Client: The site features a phenylalanine on a loop of the target, a Pseudomonas DUF1120 domain-containing protein. My binder is a 69-residue minibinder.

Target: MFKSKALLTMLTLASASSVFAAATADLRITGTVTPAACTPVFANGGVLDFGNIAAGSLKSTDYTSLPPREITYTITCNAPIAIATTWVDNRADSVGPDFVPNHDFGLGKQGAANIGAYTMAHIGSQTSADGSTVDLIIANTGSSVWANNSSGNMQVMRNTMVSYAPTGTLIPGAYTTYSGALTVPVVLNPMNTLDVTTQIDLDGLATMEVVYP

Starting binder: SELARKVKAALAKKGTSLMSGKGEVLRRLAKSDKPVMTMAKNEKGEFLWVKIRRVGDKIEVHVKSDDDD

Co-folded model of the target and the binder:
């Protein structure tokens, strides 16, 4: 070391190597940006089965109303996300002329004969988000103007969307988990329009779509 | 309109009211005497099918849970 002033010069070069004085620590900033996504799931695998319907229970010349059934659903999001739901009727060509196409859905056909129709309504008293009561609100597809009704229930209509608002408001809230129920009233076409000597299978099919308002 | 009042009154006699789609129901009743099947609600909030038709100057309503024939 003290050899001596040259060693001091060498130590100065070693002191350049002595960048050991740099005490450092790394800070890592991580995270993942994930697209917004919500997944709807119906109870019972999305099957609402009215079971066996006795042909003798059908009215000959008028529509026969079945007891309405209910089905529950959940919509689970990857974050608090404002959503709405819309519907497509995959049996719309089987909605007979006495019905209103905007909110009546088809049950399929027996040959050329329409089997019947149904409607759906969201049940406000069975609707919640993140464990809290919410209000059902409705808008035309593509609109930002929401409304409610005095019953708190909301009929499913084509070209509309139904959303979930904080109680007493008309603006979609953002929630992680949505729970709801639909009532599904069914009518069957008059027996004299159908071939009841063969099996008739109700063949309704509708799709609930999650949209981001 | 007079038709809207008649339809509302006829539904009310059955303890029912329309939920939505009133405009389309009224347009069809104005243009034709053919029946219209639609959804109504009773005082308990239960959803019911109704058949509505115009017969002369009156509106007839049949609730599909009633006995008929």
């Amino acid at each position: 070391m003290f050899k001596s002033k040259a060693l001091l010069t060498m130590l100065t070069l070693a002191s350049a190597s002595s960048v050991f004085a740099a005490a450092t620590a790394d800070l890592r900033i991580t995270g993942t940006v994930t697209p917004a996504a919500c997944t709807p799931v119906f109870a019972n695998g999305g099957v609402l089965d009215f079971g066996n319907i006795a042909a003798g229970s059908l009215k000959s010349t008028d529509y026969t109303s079945l007891p309405p059934r209910e089905i529950t659903y959940t919509i689970t999001c990857n974050a608090p996300i404002a959503i709405a739901t819309t519907w497509v009727d995959n049996r719309a060509d089987s909605v007979g002329p006495d019905f209103v196409p905007n909110h009546d859905f088809g049950l399929g056909k027996q040959g050329a004969a329409n089997i019947g129709a149904y409607t759906m309504a969201h049940i406000g008293s069975q609707t919640s988000a993140d464990g809290s009561t919410v209000d059902l609100i409705i808008a035309n597809t593509g609109s930002s103007v929401w409304a409610n009704n005095s019953s708190g229930n909301m009929q499913v209509m084509r070209n509309t969307m139904v959303s979930y608002a904080p109680t007493g408001t008309l603006i979609p809230g953002a929630y992680t988990t949505y729970s709801g129920a639909l009532t599904v009233p069914v009518v069957l076409n008059p027996m004299n329009t159908l071939d009841v000597t063969t099996q008739i299978d109700l063949d309704g099919l509708a799709t609930m779509e999650v949209v981001y308002p | 309109s007079e038709l809207a009042r008649k339809v509302k009154a006829a539904l009310a006699k059955k303890g029912t009211s329309l939920m939505s789609g009133k405009g389309e129901v009224l347009r069809r009743l104005a243009k034709s005497d053919k029946p219209v099947m639609t959804m109504a609600k009773n005082e308990k909030g239960e959803f019911l099918w109704v058949k509505i038709r115009r017969v002369g100057d009156k509106i007839e309503v049949h609730v599909k849970s009633d006995d008929d024939d």

Consultant: That is the target's Phe99, touched by binder Met37 and Trp49. All structures and outcomes here are computed, not measured. Each variant edits the parent, the best binder so far.

Client: Is arginine 28 to asparagine, with phenylalanine 47 to threonine, neutral for binding?

Consultant: No, it's predicted to be very detrimental. Helical Arg28 hydrogen-bonds to the target's Pro97 and Phe99 backbone, while Phe47, on the second strand, covers target Ala121, Asn153 and Thr183. Both shorter replacements only graze the target, so either could be responsible.

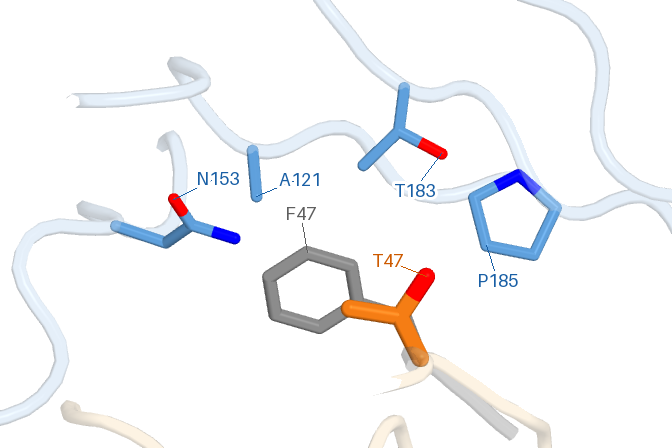
Phenylalanine 47 to threonine near target Ala121 and Thr183, with old side chain gray, new orange and target blue. Throughout, dashed lines are the polar contacts of just the one model drawn; some don't hold up in repeat predictions, and the text doesn't count them.

Client: Summarise the binding consequence of glutamate 24 to aspartate with methionine 37 to phenylalanine.

Consultant: Greatly reduced predicted binding, with no reliable placement of the binder. Helical Glu24 rests against target Val100. Met37, on the first strand, nestles among target Tyr63, Asp98, Phe99 and Val187, where a rigid ring may not fit.

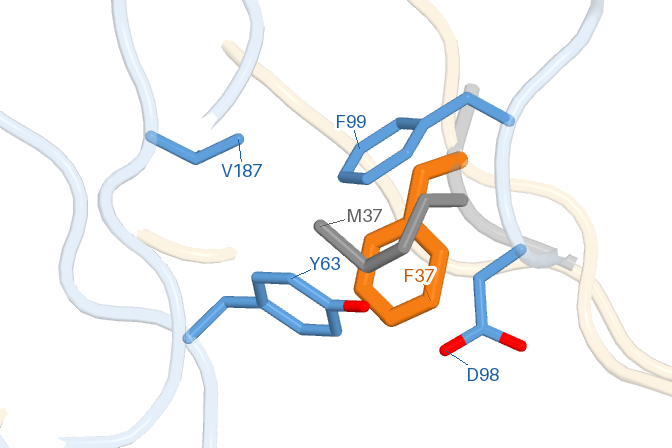
Methionine 37 to phenylalanine near target Tyr63, Phe99 and Val187.

Client: Predict the outcome of arginine 28 to glutamate, phenylalanine 47 to lysine and aspartate 66 to glutamate.

Consultant: Complex formation is predicted to be strongly disfavoured, and the binding geometry is uncertain. Glutamate cannot donate Arg28's hydrogen bonds, and lysine brings charge where a ring lay, both plausible costs. Binder Asp66 has no lasting contact to lose.

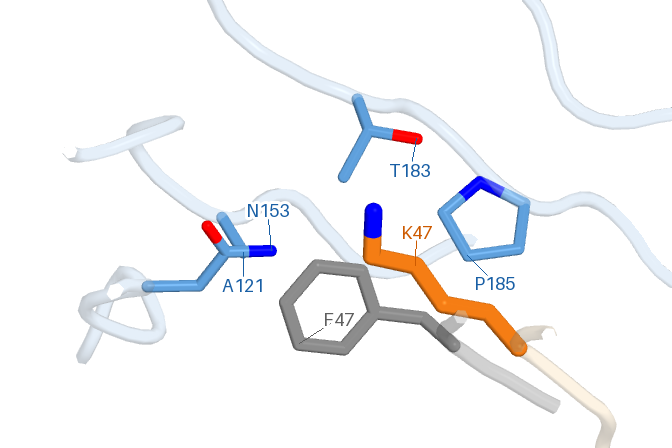
Phenylalanine 47 to lysine near target Ala121, Asn153 and Thr183.

Client: Are alanine 30 to glutamate, methionine 37 to leucine and lysine 51 to arginine neutral together?

Consultant: No, they're predicted to be highly detrimental, leaving no dependable arrangement. Helical Ala30 is outside the interface. Branched leucine may fit Met37's niche poorly, or arginine may disturb the salt bridge from binder Lys51 to target Asp62.

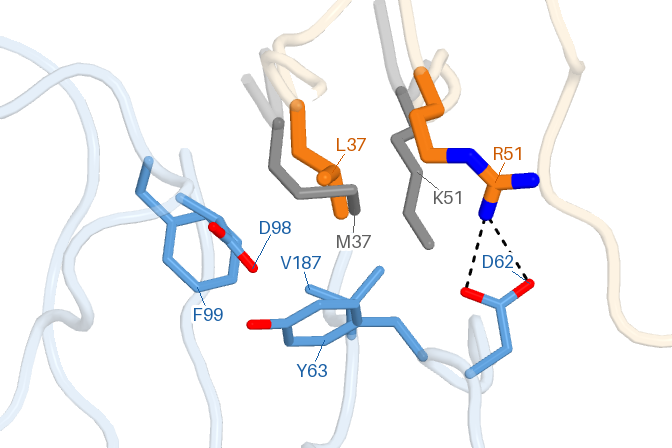
Methionine 37 to leucine and lysine 51 to arginine near target Asp62 and Phe99.

Client: Summarise the effect of arginine 28 to methionine, lysine 41 to tyrosine and phenylalanine 47 to proline.

Consultant: Enhanced predicted binding, so this becomes the parent. Met28 trades backbone hydrogen bonds for nonpolar contact with target Val100. Pro47 sits against target Thr183 and Pro185, while Tyr41, on the first strand, brushes target Ala121 and Asn153 instead of Ser151. No edit can take sole credit.

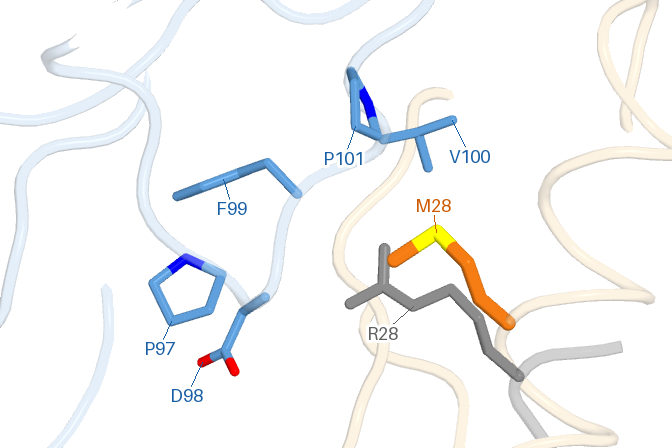
Arginine 28 to methionine near target Phe99 and Val100.

Client: What do you predict for methionine 28 to arginine with proline 47 to alanine?

Consultant: Complex formation is predicted to be disfavoured. Arg28 recovers its hydrogen bonds but gives up target Val100, and Ala47 keeps target Pro185 but loses Thr183. Tyr41 is still present, so Met28, Pro47 or both seem to matter.

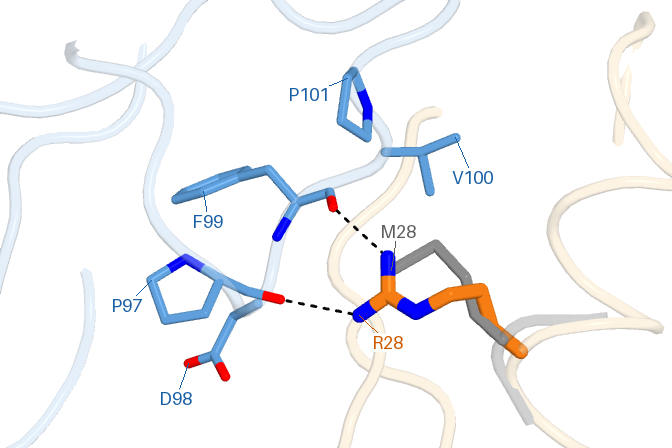
Methionine 28 to arginine near target Pro97, Phe99 and Val100.

Client: Is methionine 19 to leucine, with lysine 64 to methionine, neutral?

Consultant: No, it's predicted to be beneficial, and both loop edits carry forward. Leu19 touches target Asn153 just as methionine does. Met64 retains target Tyr63 and gives up a salt bridge to Asp62, but also removes a positive charge near the target's Lys59. Relieving that repulsion may help.

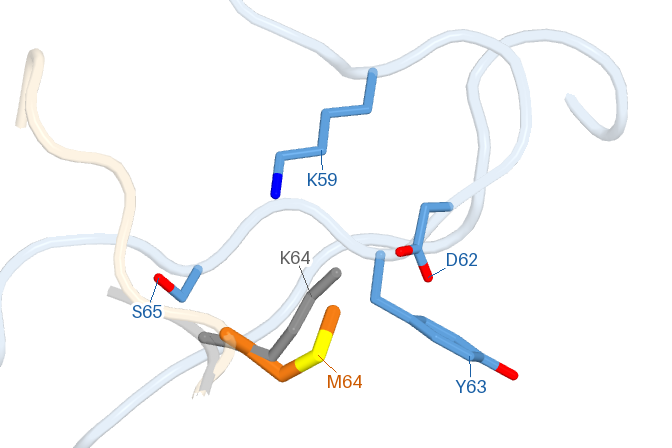
Lysine 64 to methionine near target Lys59, Asp62 and Tyr63.

Client: Summarise glutamate 24 to glutamine with serine 65 to alanine.

Consultant: Essentially unaltered predicted binding, so the parent stays. Gln24 keeps target Val100 and Asn102 and adds hydrogen bonds to the latter, without evident benefit. Binder loop position 65 only skims the target's own Ser65 either way.

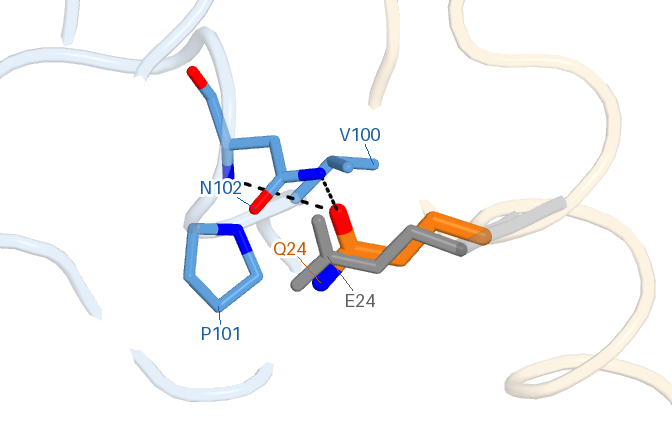
Glutamate 24 to glutamine near target Val100 and Asn102.

Client: Predict the outcome of glutamate 24 to aspartate with valine 36 to asparagine.

Consultant: They're predicted to leave complex formation about the same. Asp24 keeps target Val100 and hydrogen-bonds to Asn102. On the first strand, Asn36 turns a glancing contact into a hydrogen bond with the target's Asp98 backbone. Tolerance of Asp24 here suggests Phe37 is the earlier problem, although the parent differs.

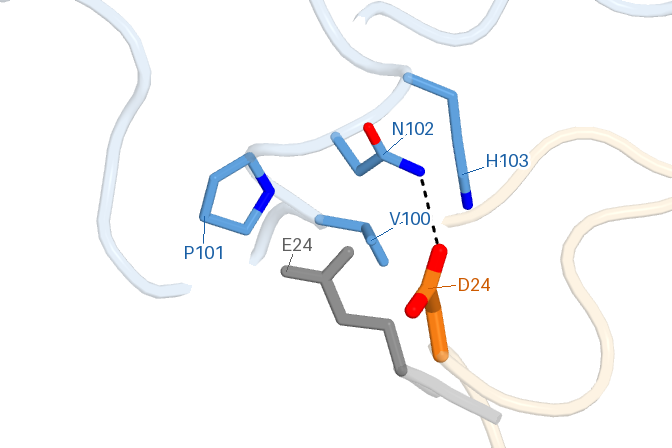
Glutamate 24 to aspartate near target Val100 and Asn102.

Client: Are serine 20 to arginine, serine 65 to methionine and aspartate 66 to glutamate neutral?

Consultant: Yes, roughly neutral in the predictions. Loop residue Arg20 keeps target Met157 and reaches Ile138 and the Asn148 backbone, yet those extra contacts bring no clear gain. Binder positions 65 and 66 remain peripheral.

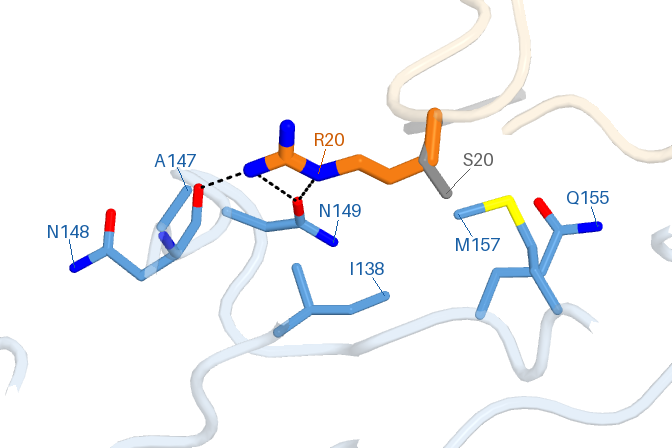
Serine 20 to arginine near target Ile138, Asn148 and Met157.

Client: Summarise serine 20 to histidine with tryptophan 49 to phenylalanine.

Consultant: Enhanced predicted binding, making this the parent. His20 extends beyond target Met157 to Ile138 and Met154 and hydrogen-bonds to Asn149. On the second strand, Phe49 loses tryptophan's contact with target Asp104 and hydrogen bond to the Pro185 backbone, but keeps the largely hydrophobic pocket around Phe99, Tyr118 and Val187, adding Ala117. Binder Glu24 also gains a hydrogen bond to target His103. Either edit could drive the gain.

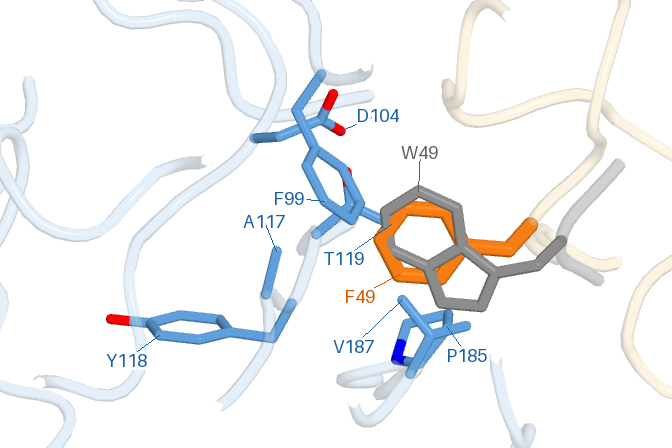
Tryptophan 49 to phenylalanine near target Phe99, Tyr118 and Val187.

Client: Predict the outcome of histidine 20 to phenylalanine with phenylalanine 49 to asparagine.

Consultant: Complex formation is predicted to be heavily disfavoured. Phe20 keeps its hydrophobic neighbours but loses target Asn149. Small, polar Asn49 touches only target Val187, and binder Glu24 loses its hydrogen bonds. The vacated pocket is a likely cost, though it isn't tested alone.

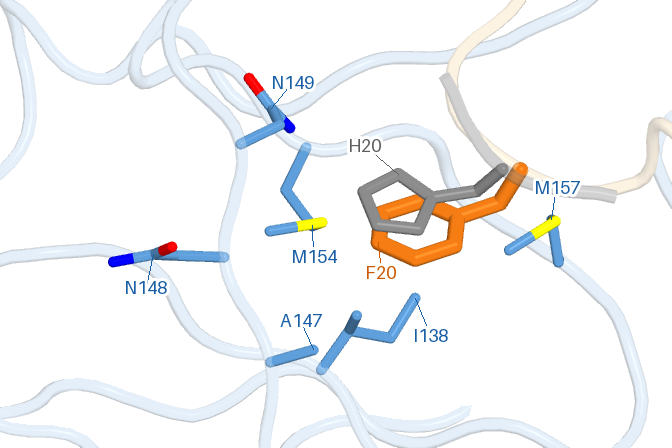
Histidine 20 to phenylalanine near target Ile138, Asn149 and Met157.

Client: Is lysine 44 to tyrosine, with serine 65 to alanine, neutral?

Consultant: Yes, it's expected to be about neutral. Tyr44 loses lysine's faint touch on target Ser151, and binder Ala65 stays marginal. Neither loop position seems to contribute much.

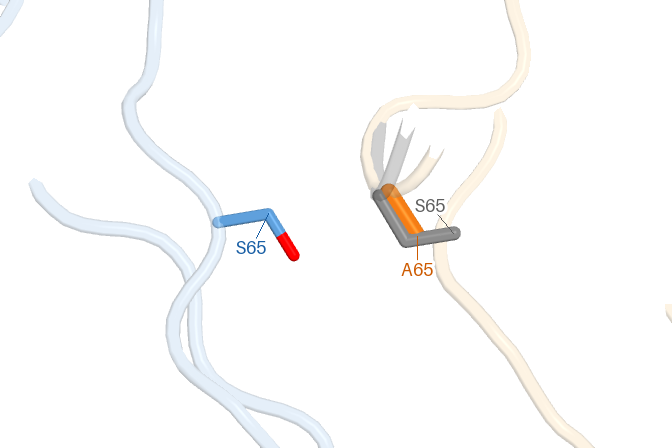
Binder serine 65 to alanine near the target's Ser65.

Client: Summarise threonine 38 to serine with glutamate 46 to glutamine.

Consultant: Reduced predicted binding. Thr38, on the first strand, hydrogen-bonds to target His103, whereas Ser38 makes no lasting contact. Threonine's methyl may hold the hydroxyl in position. Gln46, on the second strand, loses only a light touch on target Asn153.

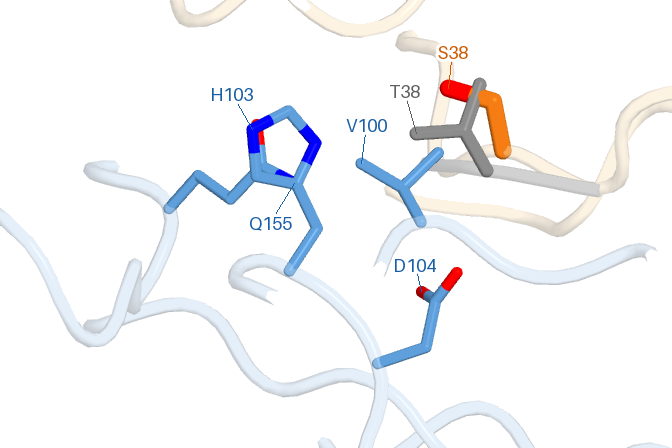
Threonine 38 to serine near target Val100 and His103.

Client: Predict the outcome of histidine 20 to glycine, threonine 38 to valine and glycine 45 to aspartate.

Consultant: Complex formation is predicted to be disfavoured. Gly20 gives up histidine's packing and hydrogen bond, and Val38 lacks the hydroxyl for target His103. Asp45 loses the second strand's backbone hydrogen bond to target Asn153, while binder Tyr41 loses one to the target's Gln155 backbone. Any of these could contribute.

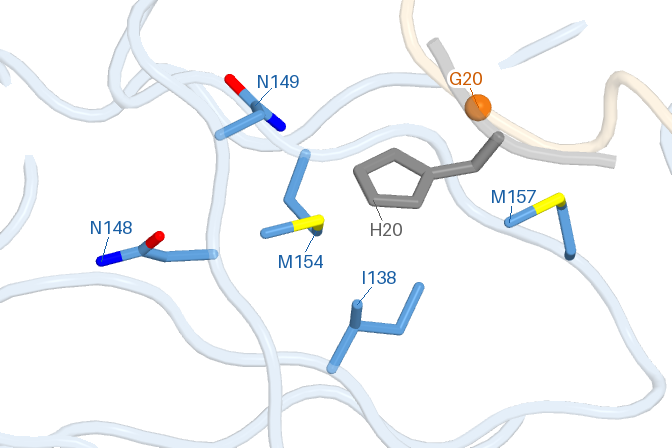
Histidine 20 to glycine near target Ile138, Asn149 and Met157.

Client: Which design is best overall?

Consultant: The current parent, carrying Leu19, His20, Met28, Tyr41, Pro47, Phe49 and Met64. It's predicted to bind far better than the start, with a confidently modelled interface.

Final binder: SELARKVKAALAKKGTSLLHGKGEVLRMLAKSDKPVMTMAYNEKGEPLFVKIRRVGDKIEVHVMSDDDD

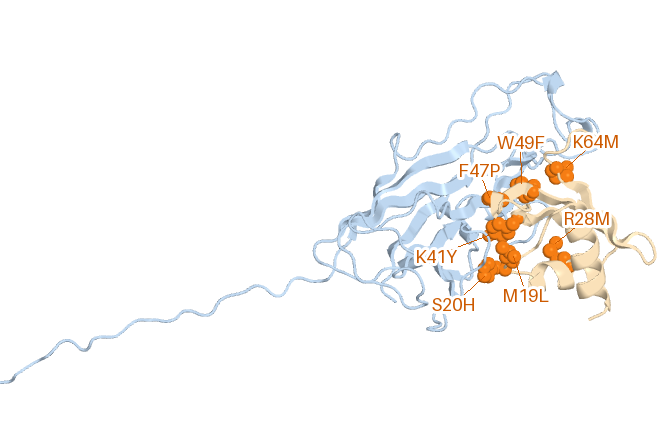
The final complex, with target pale blue, binder pale orange and side chains differing from the start as orange spheres.

Client: What does this target want from a binder?

Consultant: The predictions favour a hydrophobic centre around target Phe99 and Val187, with flexible Met37 and aromatic Phe49 from the binder. Around it, they favour Met28 against target Val100, compact Pro47 against Thr183 and uncharged Met64 near Lys59. The preferred polar links join binder His20 to target Asn149, Thr38 to His103, Tyr41 to Gln155, Gly45 to Asn153 and Lys51 to Asp62. Binder position 24 accepts several polar side chains, and 44, 65 and 66 appear permissive.

Since the edits come in groups, the warnings are inferences: avoid rings or branching at binder position 37, a small polar residue at 49, threonine or lysine at 47, and losing Thr38. Extra hydrogen bonds alone don't ensure better predicted binding.